# Tuning a minibinder against a Paenibacillus HPr domain

The target is an HPr domain-containing protein from Paenibacillus, and the sequence used here may be just one domain of it.

Target sequence: MEKTFTVTNEDGFHARPATALVNTAKKFNADVSLAYNGKTVSMKSFLGVVKLGIQKGAVITFIAEGEQAAEAIEGLSETMTKEGLGE

Our starting point is a helical minibinder of 63 residues.

Starting binder: MSEKELRRKLKALAKEKTKSKRLREIIVKTGVAVYDHLKGLSDDELKASFSLVADDVIEEANN

The site on the target combines helix residues (Ala15, Arg16, Thr19, Val22, Asn23, Lys26, Phe46, Leu47 and Val50) with loop residues (His14, Lys44 and Ser45). It offers a hydrophobic patch bordered by polar and positively charged groups, which the binder meets mainly with its fourth helix.

All structures and outcomes here come from computation, and none has been measured in the lab. Each mutant is built on, and compared with, the current lead, meaning the best design up to that point. Replacements are always in the binder.

## 1. Leu41 to Tyr and Leu52 to Ile

With Leu41 to Tyr and Leu52 to Ile, predicted binding is much weaker. Leu41 is a loop residue that only grazes the target's Ala15, while Leu52, on helix 4, nestles among the target's Thr19, Val22, Asn23, Lys26 and Phe46. The mutant has no reliable docked model. Isoleucine branches closer to the backbone and may fit that niche poorly, but the bulky tyrosine could also be responsible.

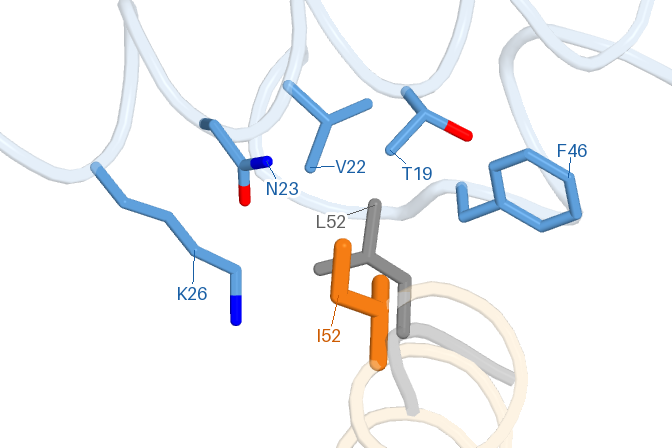
Leu52 to Ile beside the target's Thr19, Val22, Asn23, Lys26 and Phe46, with the old side chain in gray, the new one in orange and target residues in blue. Each close-up shows one of several predicted models, with close polar atoms joined by dashes; a bond that most other predictions lack is treated as absent in the text.

## 2. Ala48 to Lys and Val53 to Pro

Changing Ala48 to Lys and Val53 to Pro is expected to reduce affinity sharply. Both sit in helix 4, where Ala48 brushes the target's Thr19 and Val53 rests on its Phe46. No trustworthy pose emerges. Proline lacks the backbone NH that a helix relies on, making it the likelier culprit, though the lysine is not tested separately.

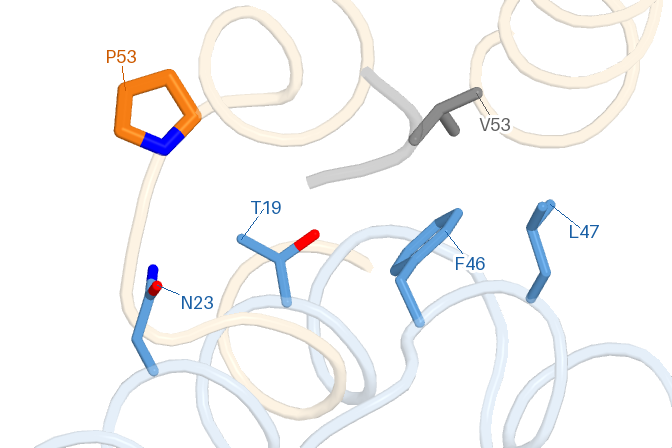
Val53 to Pro, overlaid on the earlier design's pose, with the target's Thr19, Asn23, Phe46 and Leu47.

## 3. Ala48 to Ser and Asp56 to Gln

The mutant carrying Ala48 to Ser and Asp56 to Gln is a poorer predicted binder. Ser48 stays marginal, like the alanine. Asp56, on helix 4, packs against the target's Ser45 and Leu47 and hydrogen bonds to Ser45 and the backbone of Phe46 and Leu47. Gln56 retains only the Ser45 bond, perhaps because a neutral amide suits those backbone NH groups less than a carboxylate does.

Elsewhere, the binder's Val34 and His37 gain packing on the target's Leu47 and Val50, but Leu52 leaves Asn23 and Asp55 loses its salt bridge to Lys26.

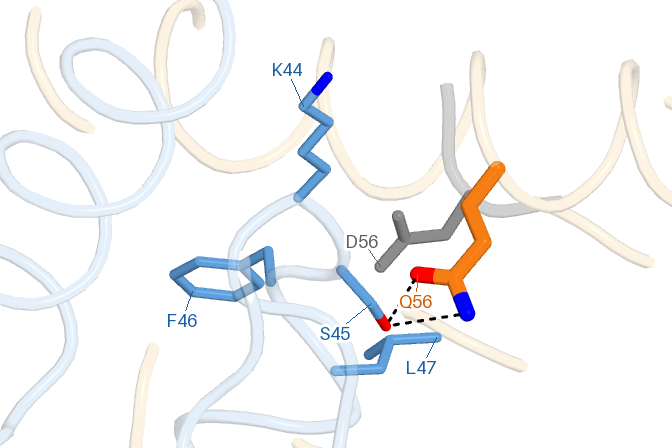
Asp56 to Gln with the target's Lys44, Ser45, Phe46 and Leu47.

## 4. Val53 to Phe and Asp55 to Phe

Together, Val53 to Phe and Asp55 to Phe underperform in silico. On helix 4, Phe53 keeps the valine's contact with the target's Phe46 and reaches Leu47 too. Phe55, however, trades a salt bridge with the target's Lys26 for a glancing touch. The lost charge pair may outweigh the added hydrophobic packing.

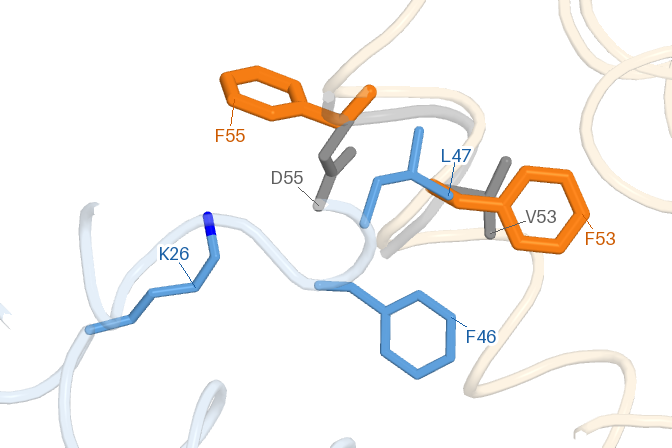
Val53 to Phe and Asp55 to Phe with the target's Lys26, Phe46 and Leu47.

## 5. Thr30 to Val and Leu38 to Ile

Thr30 to Val with Leu38 to Ile is predicted to destabilize the complex. On helix 2, Val30 leans on the target's Leu47 just as threonine does. On helix 3, Ile38 packs against the target's Ala15, which leucine scarcely reaches. These contacts do not account for the decline.

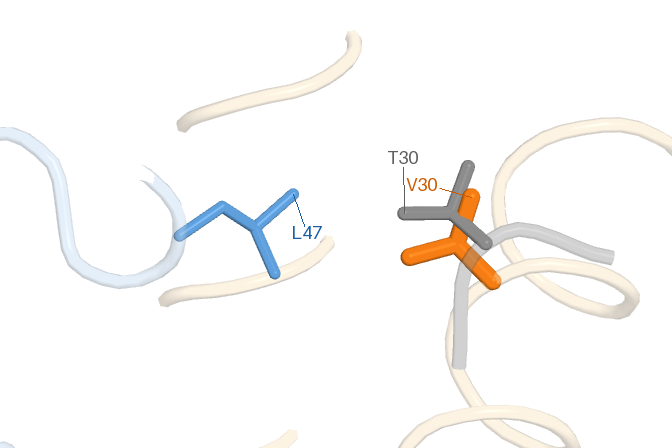
Thr30 to Val next to the target's Leu47.

## 6. Leu41 to Met and Ser49 to Asn

Predicted binding is far weaker after Leu41 to Met and Ser49 to Asn. In the current lead, Leu41 is peripheral, whereas Ser49 on helix 4 hydrogen bonds to the target's Thr19 and lies against its Phe46. The mutant cannot be placed with confidence. Asparagine can also hydrogen bond, but may be too large here; a cost from the methionine remains possible.

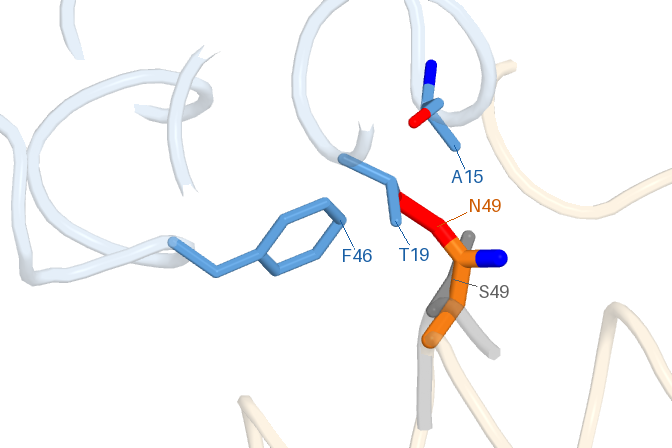
Ser49 to Asn with the target's Ala15, Thr19 and Phe46.

## 7. Glu45 to Asp and Ser49 to Gln

Replacing Glu45 with Asp and Ser49 with Gln gives a much poorer predicted binder. Glu45, on helix 4, lies along the target's Arg16 and forms a salt bridge with it. The mutant's binding mode is uncertain. Aspartate keeps the charge but may lack the reach, while glutamine could crowd the serine's spot by the target's Thr19 and Phe46.

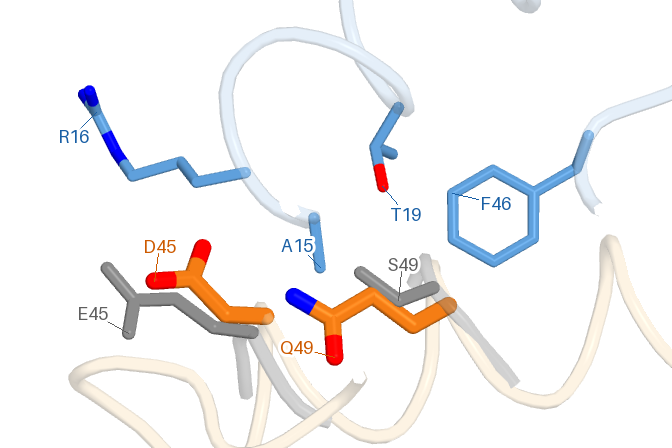
Ser49 to Gln and Glu45 to Asp with the target's Ala15, Arg16, Thr19 and Phe46.

## 8. Lys17 to Gln

Lys17 to Gln is expected to enhance affinity. Neither side chain at this helix 1 position makes lasting contact with the target, although the binder's His37 now packs on the target's Val50. The effect is presumably indirect, perhaps a small adjustment of the fold or the removal of a positive charge. This mutant becomes the current lead, and Gln17 is carried forward.

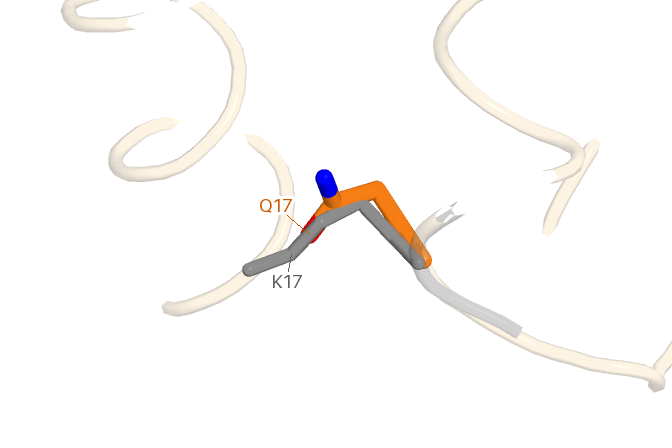
Lys17 to Gln, with no target residue close enough to draw.

## 9. Leu41 to Gln and Asp56 to Asn

Leu41 to Gln plus Asp56 to Asn underperforms badly in silico. In the current lead, Leu41 packs on the target's Ala15, and Asp56 holds its hydrogen bonds around Ser45, Phe46 and Leu47. The mutant yields no dependable pose. One replacement makes a hydrophobic contact polar and the other removes a charge, so either could contribute.

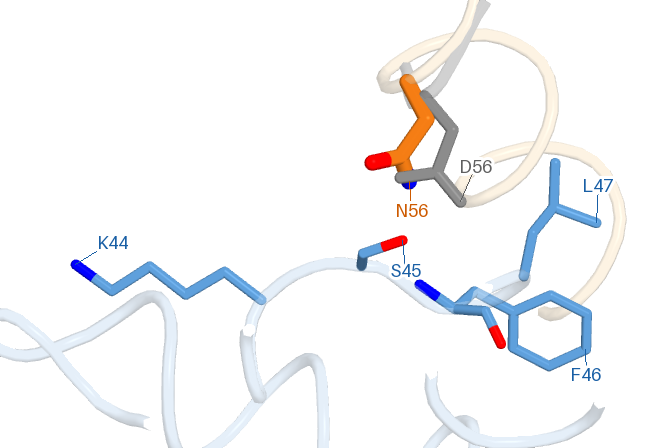
Asp56 to Asn, overlaid on the earlier design's pose, with the target's Lys44, Ser45, Phe46 and Leu47.

## 10. Asp55 to Glu and Asp56 to Glu

With Asp55 to Glu and Asp56 to Glu, predicted binding is weaker. Yet Glu55 keeps the salt bridge to the target's Lys26, and Glu56 reproduces the aspartate's contacts with Ser45, Phe46 and Leu47. The contacts alone offer no explanation. Longer side chains may give up more freedom to hold the same interactions.

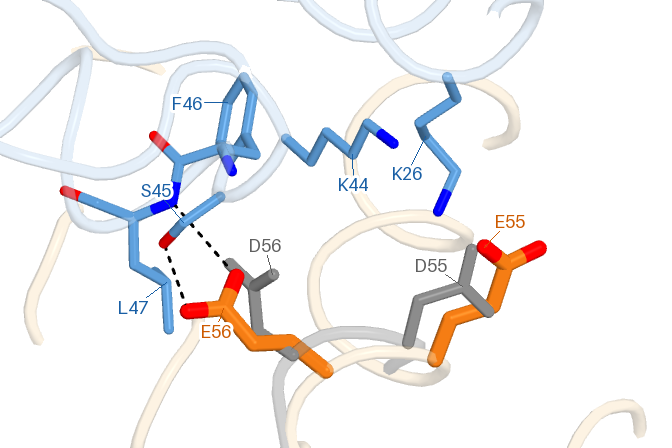
Asp56 to Glu and Asp55 to Glu with the target's Lys26, Lys44, Ser45, Phe46 and Leu47.

## 11. Leu52 to Ser

On its own, Leu52 to Ser is predicted to destabilize the complex severely. Leucine fills the space between the target's Thr19, Val22, Asn23, Lys26 and Phe46, and with serine there is no convincing docked structure. A small polar group probably leaves that space unfilled. Because nothing else changes, the loss can be assigned to position 52.

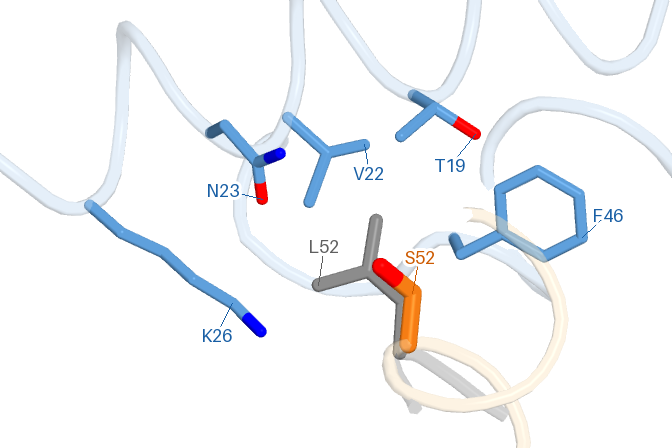
Leu52 to Ser with the target's Thr19, Val22, Asn23, Lys26 and Phe46.

## 12. Ser49 to Asn and Leu52 to Phe

Combining Ser49 to Asn with Leu52 to Phe is expected to reduce affinity greatly. The original residues sit a helical turn apart, both touching the target's Thr19 and Phe46. The mutant's placement is unreliable. Phenylalanine is hydrophobic but broader and stiffer than leucine, so crowding is plausible. Asn49 also appears in mutant 6, however, and could explain both results.

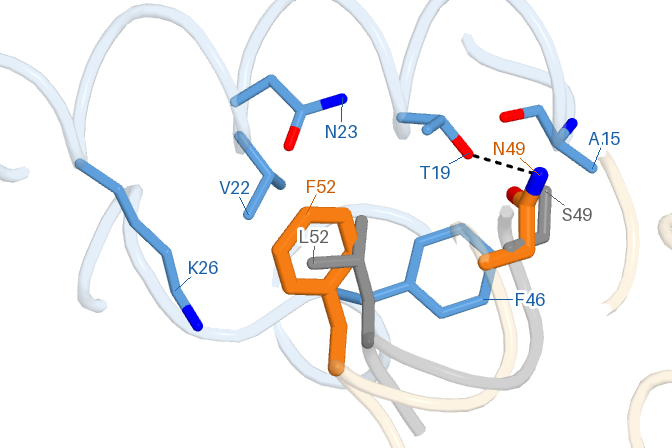
Leu52 to Phe and Ser49 to Asn with the target's Ala15, Thr19, Val22, Asn23, Lys26 and Phe46.

## 13. Arg24 to Gln and Glu25 to Lys

Arg24 to Gln and Glu25 to Lys leave predicted binding essentially unchanged. These helix 2 positions have no persistent target contact before or after, which fits their tolerance of altered charges. The current lead stays in place.

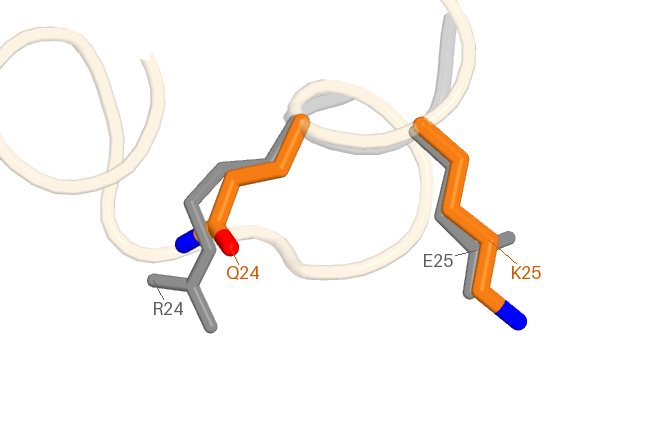
Arg24 to Gln and Glu25 to Lys, with no target residue near enough to show.

## 14. Asp55 to Met

Asp55 to Met makes a poorer predicted binder. The salt bridge to the target's Lys26 disappears, and methionine only skims that lysine. This single replacement suggests that the charge pair is useful, and supports the reading of mutant 4, where a hydrophobic residue takes the same position.

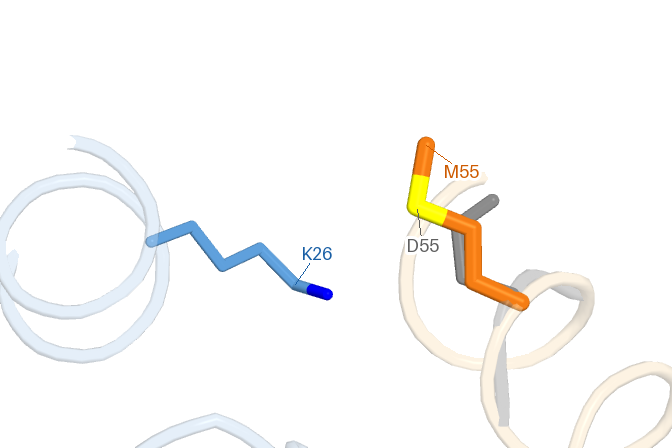
Asp55 to Met beside the target's Lys26.

## 15. Asp55 to Ser and Asp56 to Pro

The pairing of Asp55 to Ser and Asp56 to Pro underperforms by a wide margin in silico. It removes both the carboxylate facing the target's Lys26 and the one facing Ser45, Phe46 and Leu47, and no credible pose remains. Proline may additionally distort helix 4.

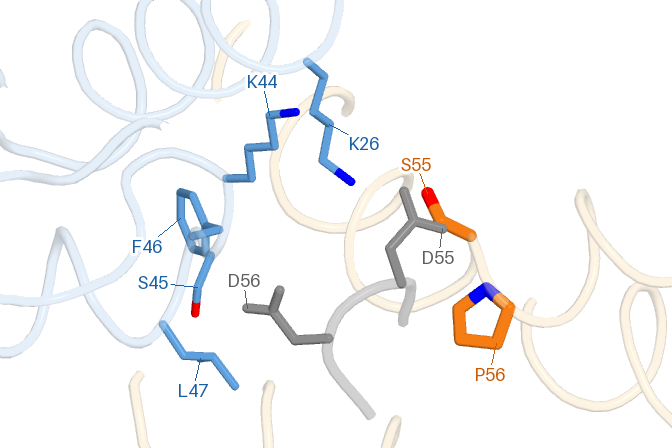
Asp56 to Pro and Asp55 to Ser, overlaid on the earlier design's pose, with the target's Lys26, Lys44, Ser45, Phe46 and Leu47.

## 16. Asp56 to Asn

Predicted binding is much weaker with Asp56 to Asn alone. The aspartate's hydrogen bonds to the target's Ser45 and the Phe46 and Leu47 backbone give way to an uncertain pose, so this replacement could suffice to explain mutant 9.

Asparagine is nearly the same size, but swaps a hydrogen-bond-accepting oxygen for a donor NH2 and loses the charge. That points to a preference for a carboxylate. Charge is probably not the whole story, since the mutant with neutral Gln56 still docks in the model.

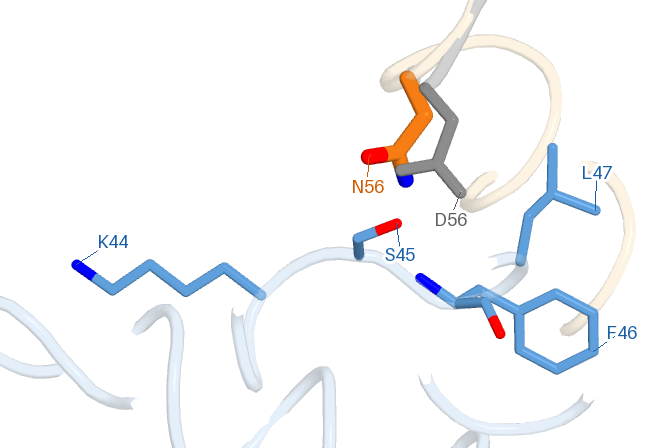
Asp56 to Asn, overlaid on the earlier design's pose, with the target's Lys44, Ser45, Phe46 and Leu47.

## 17. Ile26 to Arg and Ile27 to Met

Ile26 to Arg with Ile27 to Met is predicted to stabilize the complex substantially. Neither helix 2 position touches the target consistently, before or after, so direct contacts cannot explain the gain. Arginine and methionine both favor helices more than isoleucine does and might steady the binder's fold, though their contributions cannot be separated. Both join Gln17 in the current lead.

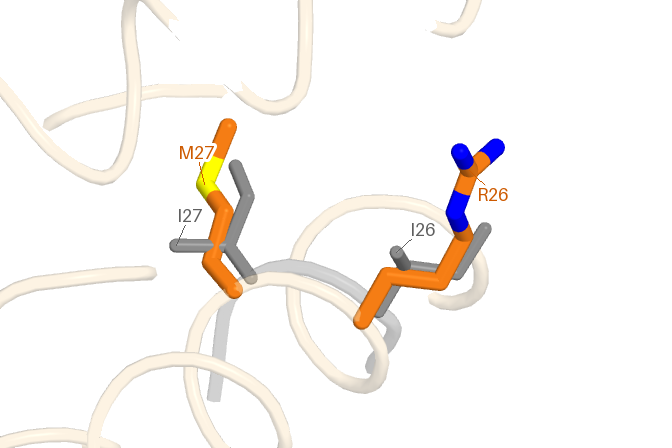
Ile26 to Arg and Ile27 to Met, with no target residue close enough to appear.

## 18. Leu52 to Tyr and Asp55 to Gly

Leu52 to Tyr and Asp55 to Gly produce a far poorer predicted binder. Tyr52 keeps all of leucine's packing partners and adds a hydrogen bond to the target's Asn23, while the binder's Val53 gains contact with the target's Leu47. Gly55, though, loses the salt bridge to the target's Lys26. Glycine may also loosen the helix, and the larger ring may fit awkwardly despite its extra bond.

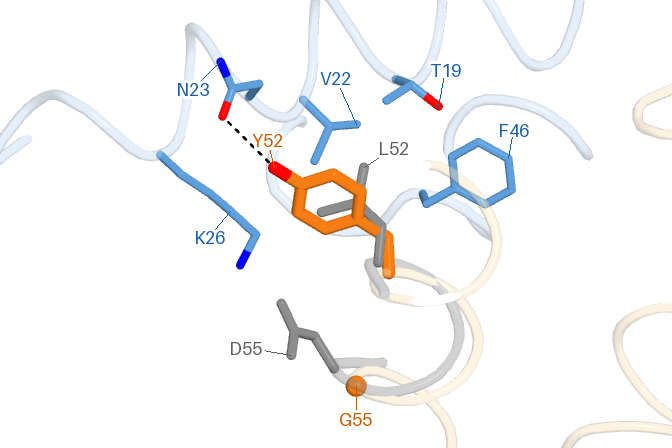
Leu52 to Tyr and Asp55 to Gly with the target's Thr19, Val22, Asn23, Lys26 and Phe46.

## 19. Val34 to Ile and His37 to Gln

The mutant with Val34 to Ile and His37 to Gln outperforms the current lead in silico. In the binder's loop, Val34 packs on the target's Leu47, whereas Ile34 only brushes Phe46 and Leu47. On helix 3, Gln37 exchanges histidine's packing on the target's Val50 for a hydrogen bond to the backbone of Ala15. The binder's Asp56 loses its hydrogen bond to Ser45 but keeps those to the backbone.

The new bond from Gln37 may be what tips the balance, although neither replacement is tested alone. Both are kept.

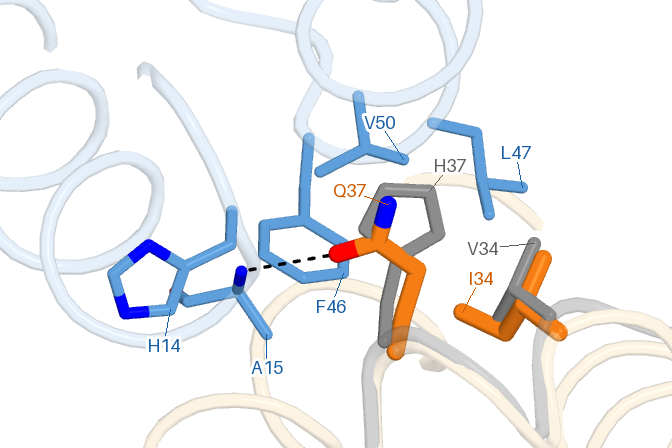
His37 to Gln and Val34 to Ile with the target's His14, Ala15, Phe46, Leu47 and Val50.

## The resulting design

Mutant 19 is the best design overall, combining Lys17 to Gln, Ile26 to Arg, Ile27 to Met, Val34 to Ile and His37 to Gln. Its predicted binding is much stronger than that of the starting design, and its interface is modelled with confidence.

Final binder: MSEKELRRKLKALAKEQTKSKRLRERMVKTGVAIYDQLKGLSDDELKASFSLVADDVIEEANN

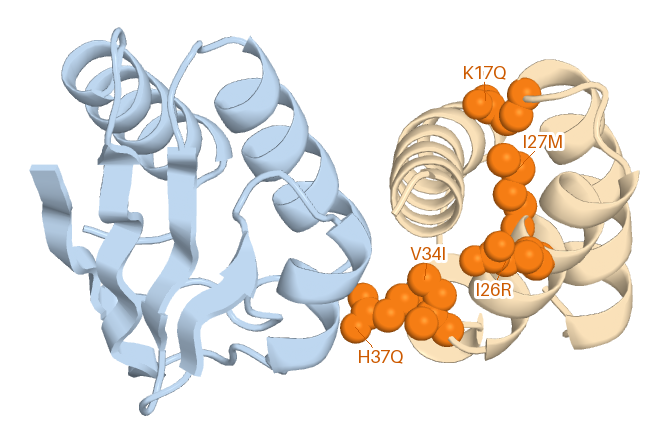
The whole final complex, with the target in pale blue, the binder in pale orange and side chains that differ from the start as orange spheres.

## What this target wants from a binder

The predictions favor keeping the original face of helix 4. The clearest preferences, backed by single replacements, are Leu52 in the niche beside the target's Val22 and Phe46, Asp56 against the backbone of Phe46 and Leu47, and Asp55 opposite Lys26. Paired replacements suggest, less firmly, keeping a small hydroxyl at binder position 49 for the target's Thr19, a glutamate at 45 for Arg16, and a compact hydrophobic residue at 53 for Phe46.

Around this core, the best model has the binder's Thr30 on the target's Leu47, Leu41 on Arg16, and Gln37 bonded to the Ala15 backbone. The predicted gains all come from outside helix 4, including positions with no steady target contact, so the supporting helices are worth exploring.

The predictions argue against neutralizing either aspartate or lengthening both, shrinking Leu52, and probably also against aromatic rings at 52, larger residues at 49, and proline or glycine in helix 4. Added contacts are no guarantee of stronger predicted binding, especially when they come with the loss of a well-placed carboxylate.